User: The target is an ArsR family transcriptional regulator from Seleniivibrio: MTQLDSAVEIIKSIADRNRMRILLMLNKRPMCVCELDAVLGIALSTISAHLKQMRSAGVITSEKDGRWVIYRISDDTSIRTIVSSLSGQLYDDTQVVEDLKMIDGISREECAKK

The starting antibody Fv, with heavy (HC) and light (LC) chains each numbered sequentially: VH: EVQLVESGGGLVQPGGSLRLSCAASGFTISSYGIHWVRQAPGKGLEWVAGILLRSGYTYYADSVKGRFTISADTSKNTAYLQMNSLRAEDTAVYYCARGGDLGGYFFAYWGQGTLVTVSS VL: DIQMTQSPSSLSASVGDRVTITCRASQDIYINLAWYQQKPGKAPKLLISWAFILASGVPSRFSGSGSGTDFTLTISSLQPEDFATYYCQQVDISSSTFGQGTKVEIK

All structures and outcomes here come from prediction rather than measurement.

For the first round, describe what HC L52->F with LC Y30->W does to binding.

Expert: A large predicted decline. HC L52 rests against the target's Y91 and D92, and LC Y30 against its K28, R29 and P30. The bulkier variant cannot be placed reliably; crowding is possible, but neither swap can be singled out.

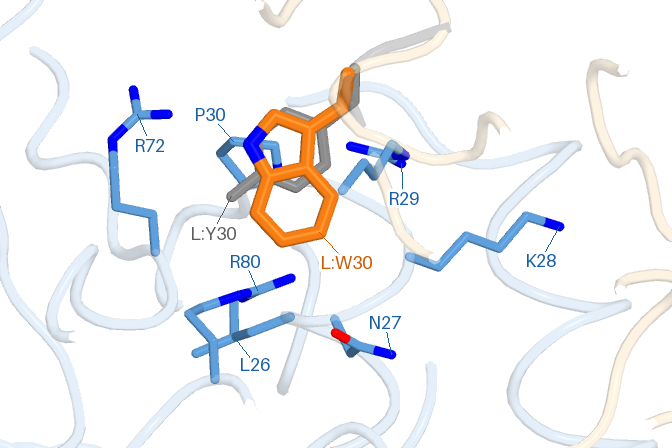
LC Y30->W is overlaid on the earlier pose near target K28, R29 and P30, with the old side chain gray, the new orange and target residues blue. Only one of the repeated predictions is pictured each time, with dashes for its possible hydrogen bonds; a bond that most other predictions lack is treated as absent in the text.

User: Does HC S55->L give better affinity than the running best?

Expert: No, much poorer predicted affinity. Serine hydrogen-bonds to target D92 through both backbone and side chain, and touches target V97. Leucine lacks the hydroxyl, and no dependable binding mode emerges in this background.

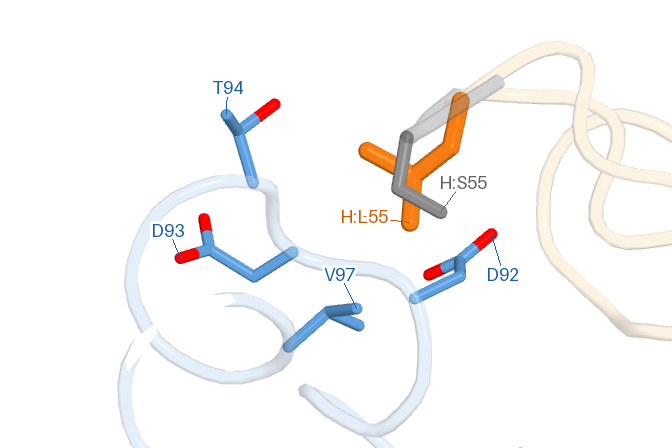
HC S55->L is shown with target D92, T94 and V97.

User: Say whether combining HC S55->T, HC Y105->D and LC F52->L hurts or helps.

Expert: It hurts predicted binding badly. Threonine keeps a hydroxyl, but the rings that HC Y105 lays on target Y91 and LC F52 on target R80 are gone. The new contacts are too uncertain to assign blame.

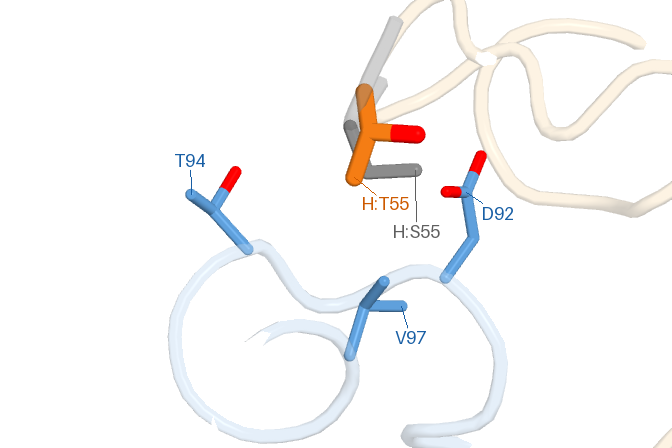
HC S55->T is overlaid on the earlier pose beside target D92, T94 and V97.

User: Could HC R54->N with HC G100->E boost binding?

Expert: No, it is expected to reduce binding. HC N54 keeps arginine's contacts with target D92 and adds a hydrogen bond. HC G100 grazes target G88, whereas glutamate finds no steady partner. Nearby packing is both gained and lost, so the contacts don't clearly explain the drop.

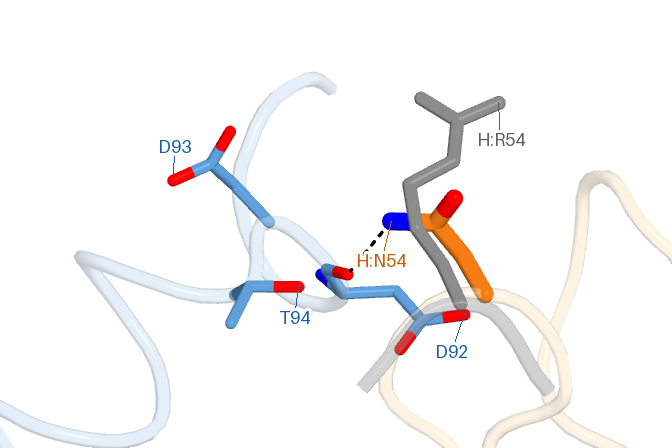
HC R54->N appears with target D92, D93 and T94.

User: Tell me whether LC I53->K affects binding.

Expert: It seems to: predicted binding improves, making this the running best. Isoleucine lies against target R80; lysine instead hydrogen-bonds to target S84, and the pose shifts. LC D28 gains packing on target P30 and a salt bridge to target R72. LC Y30 leaves the target's R29 and P30 for I73, while LC N32 loses its bond to the backbone of target K28. The new polar pairings plausibly outweigh the losses.

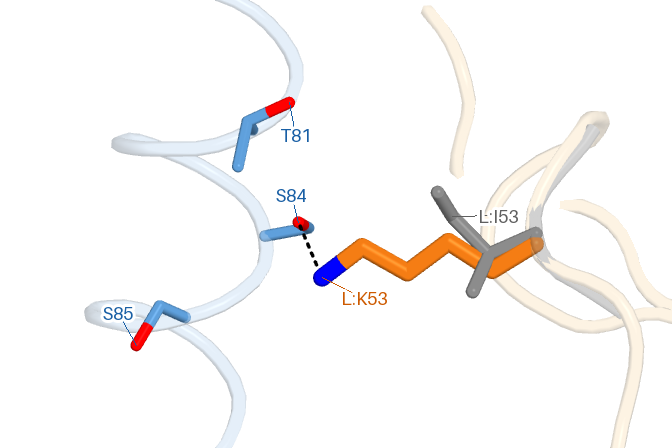
LC I53->K is shown near target T81, S84 and S85, with the old binder overlaid on the new pose.

User: Briefly, what is the consequence of HC S55->L on this design?

Expert: A steep predicted decline. Serine's bonds to target D92 disappear, and leucine makes no lasting contact. HC R54 also loses its backbone bond to target D92, and LC K53 its bond to target S84, suggesting a disturbance across both chains.

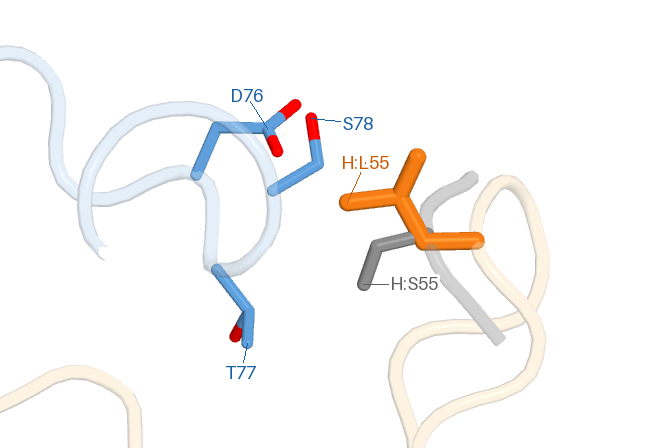
HC S55->L is shown with target D76, T77 and S78, with the old binder overlaid on the new pose.

User: Do HC Y32->N, G33->A and F106->Y together give better affinity?

Expert: Yes, better predicted affinity, and all three join the running best. HC N32 now brushes target Y91, HC A33 brushes it as glycine does, and neither residue at HC 106 steadily meets the target. Such faint contacts don't explain the gain.

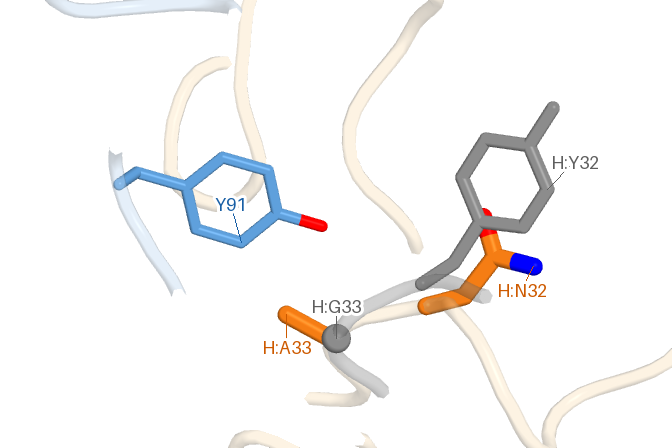
HC G33->A and Y32->N appear beside target Y91.

User: Does HC I29->L with HC S55->L hurt or help?

Expert: Neither: predicted binding is about level, so the running best stands. HC 29 has no steady contact either way. HC L55 trades serine's hydrogen bonds for packing on the target's D92, T94 and V97, while HC R54 gains a salt bridge to that D92, which may compensate.

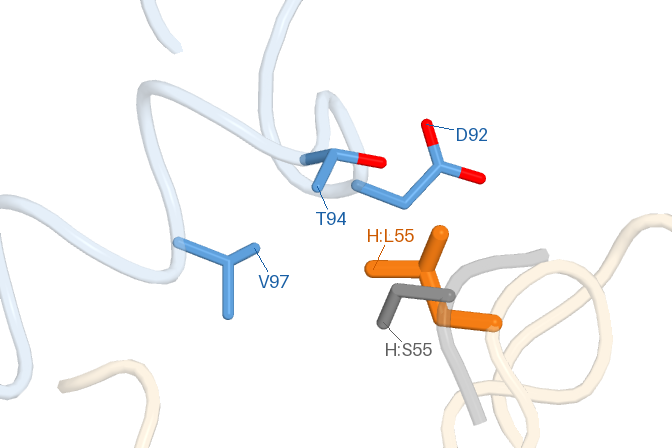
HC S55->L is drawn with target D92, T94 and V97.

User: Could HC Y105->E strengthen binding?

Expert: No, it is expected to weaken binding greatly. Tyrosine sits against target Y91, and the glutamate variant has no trustworthy pose. A flexible, charged side chain is probably a poor substitute for a broad ring beside an aromatic partner.

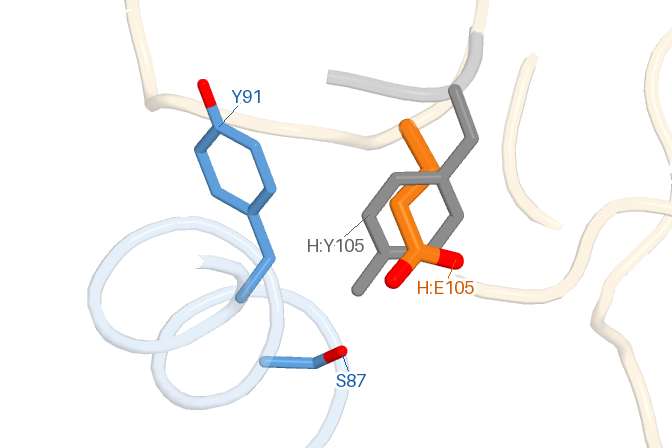
HC Y105->E is shown with target S87 and Y91.

User: Does HC Y57->K with HC Y105->I affect binding?

Expert: It seems to: modelled binding weakens sharply. HC Y57 covers the target's V97 and K101, and HC Y105 its Y91. The variant's placement is uncertain, but lysine might repel target K101, and isoleucine offers no flat face.

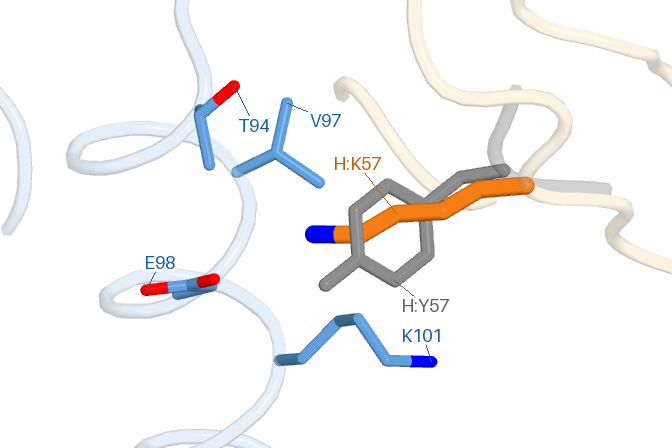
HC Y57->K is overlaid on the earlier pose near target V97, E98 and K101.

User: Sum up the effect of HC A33->Y, S55->R and G103->S.

Expert: A major predicted decline. The small HC A33 and G103 both skim target Y91, so larger residues may not fit, and arginine removes the hydroxyl that bonds to target D92. No convincing complex is available to test either idea.

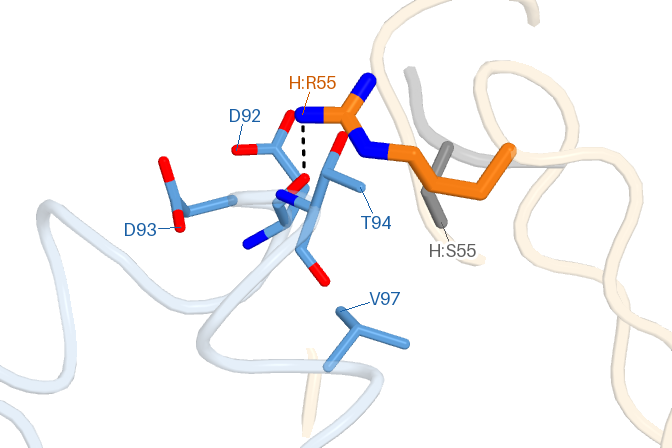
HC S55->R appears with target D92, T94 and V97.

User: Do HC R54->G, HC L102->M and LC D28->S improve on the running best's affinity?

Expert: No, predicted affinity is far poorer, with no settled pose. Glycine removes the side chain lying on target D92, and serine cannot keep the salt bridge to target R72. HC L102 only skims the target's S84 and G88, though its swap could also contribute.

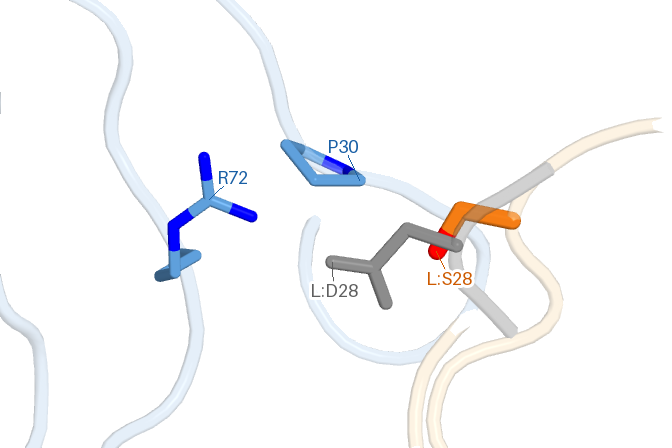
LC D28->S is shown with target P30 and R72.

User: Say whether HC L52->D hurts or helps.

Expert: It hurts predicted binding severely. Leucine nestles against the target's Y91 and D92; aspartate would shed that nonpolar contact and put two negative charges together. That may be why the variant has no reliable placement.

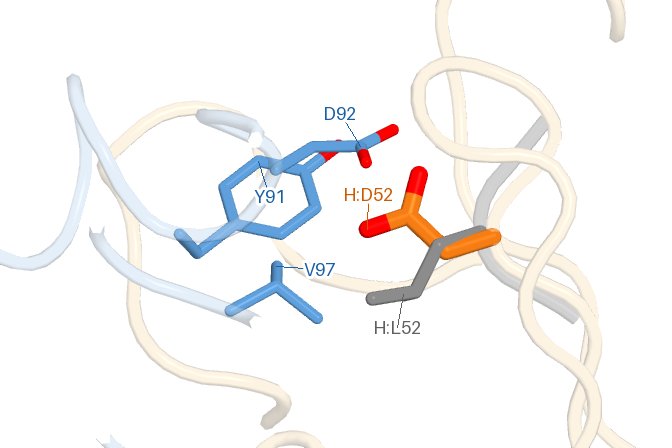
HC L52->D is overlaid on the earlier pose beside target Y91, D92 and V97.

User: Could HC Y105->V, LC F52->L and LC S94->Y boost binding?

Expert: No, a large reduction is predicted. HC V105 and LC L52 still touch target Y91 and R80 respectively, but with smaller side chains. LC Y94 exchanges serine's hydrogen bonds to the target's K28 and D104 for packing on its L100, K101 and D104 and a bond to its K101 backbone. LC K53 also lets go of target S84. The added packing apparently cannot offset the losses.

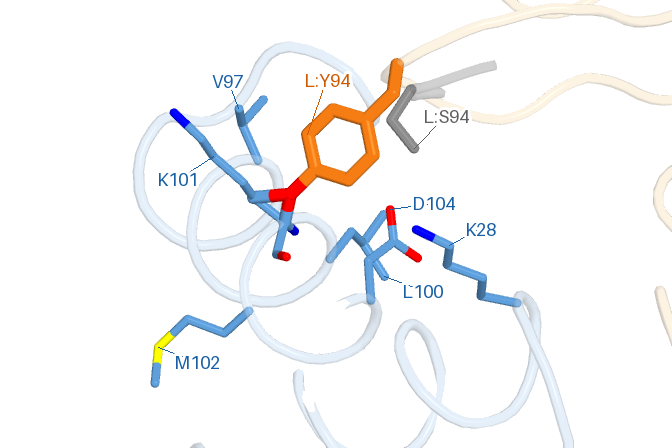
LC S94->Y is drawn with target K28, L100, K101 and D104.

User: Tell me whether HC Y59->R with HC G104->Y changes binding.

Expert: It seems to: computed binding falls steeply. Arginine would replace a ring against target K101 with a like charge, and tyrosine adds bulk where glycine grazes target Y91. Without a dependable pose, both explanations are tentative.

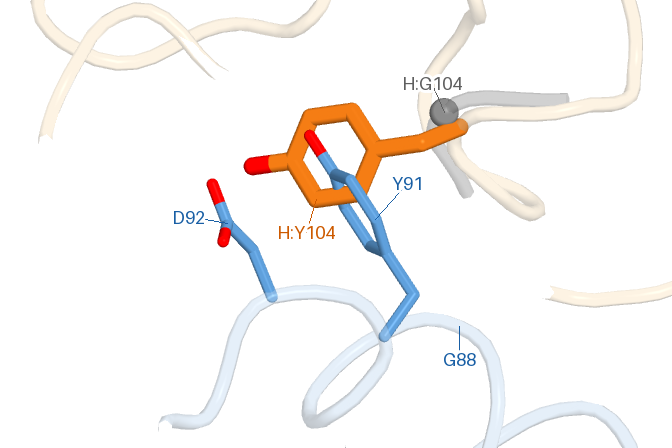
HC G104->Y is overlaid on the earlier pose near target G88, Y91 and D92.

User: In short, what follows from HC L52->H with HC Y57->L?

Expert: A large predicted decline. Histidine brings polarity where leucine meets the target's Y91 and D92, and HC 57 loses its ring over the target's V97 and K101. The new contacts are unresolved, and either swap could be responsible.

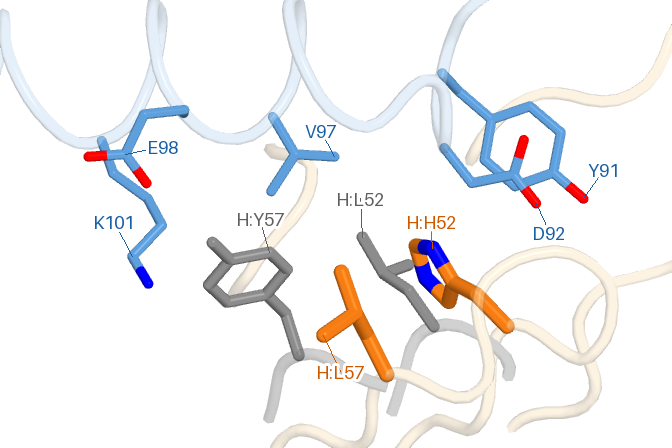
HC L52->H and Y57->L appear with target Y91, D92, V97 and K101.

User: Does HC S55->L with LC S95->R give better affinity than the running best?

Expert: Yes, better predicted affinity, and both swaps are kept. Leucine gives up serine's bonds to target D92 and settles against target T94 and V97. HC R54 trades its backbone bond to target D92 for a salt bridge, and LC D92 no longer sits near the like-charged target D104. LC 95 has no steady contact before or after, so any contribution from arginine is probably indirect.

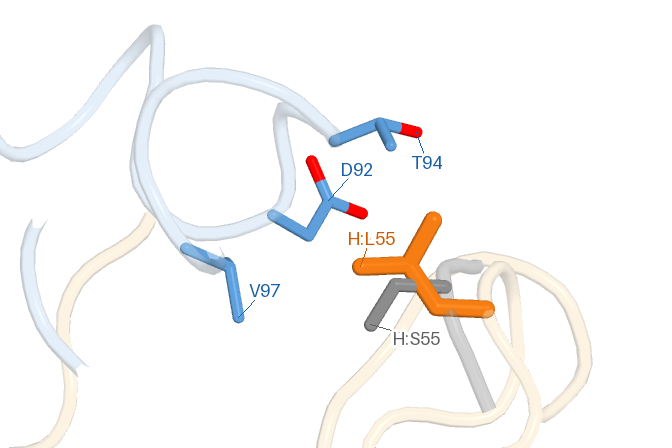
HC S55->L is shown beside target D92, T94 and V97.

User: Which design is best overall, and what does this target want?

Expert: The best carries HC Y32->N, G33->A, S55->L and F106->Y, plus LC I53->K and S95->R: VH: EVQLVESGGGLVQPGGSLRLSCAASGFTISSNAIHWVRQAPGKGLEWVAGILLRLGYTYYADSVKGRFTISADTSKNTAYLQMNSLRAEDTAVYYCARGGDLGGYYFAYWGQGTLVTVSS VL: DIQMTQSPSSLSASVGDRVTITCRASQDIYINLAWYQQKPGKAPKLLISWAFKLASGVPSRFSGSGSGTDFTLTISSLQPEDFATYYCQQVDISRSTFGQGTKVEIK

It is predicted to bind far better than the start, with a confidently modelled interface.

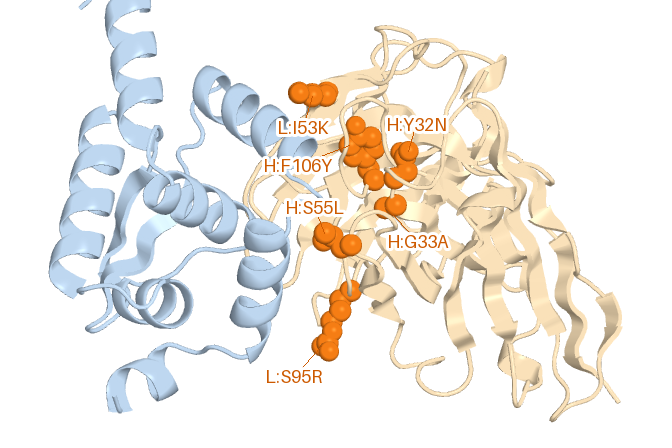
The final complex has the target in pale blue, the binder in pale orange and the changed side chains as orange spheres.

The predictions favor leucine at HC 52 and tyrosine at HC 105 against target Y91, arginine at HC 54 pairing with target D92, and tyrosine at HC 57 on target V97 and E98. Leucine at HC 55 depends on context: it fares well only with the HC 32, 33 and 106 swaps present, each time alongside another swap.

On the light chain, they favor acidic LC D28 and D92 opposite target R72 and K28 respectively, and hydrogen-bonding LC N32 and K53 at target N27 and S84. Aromatic side chains supply packing: LC Y30 on target I73 and V83, LC W50 on target S84, S87 and G88, and LC F52 on target R80.

They disfavor acidic residues at HC 52 and 105. Less certainly, since these swaps come in combinations, they argue against removing interface rings, deleting salt-bridge partners or adding bulk around target Y91.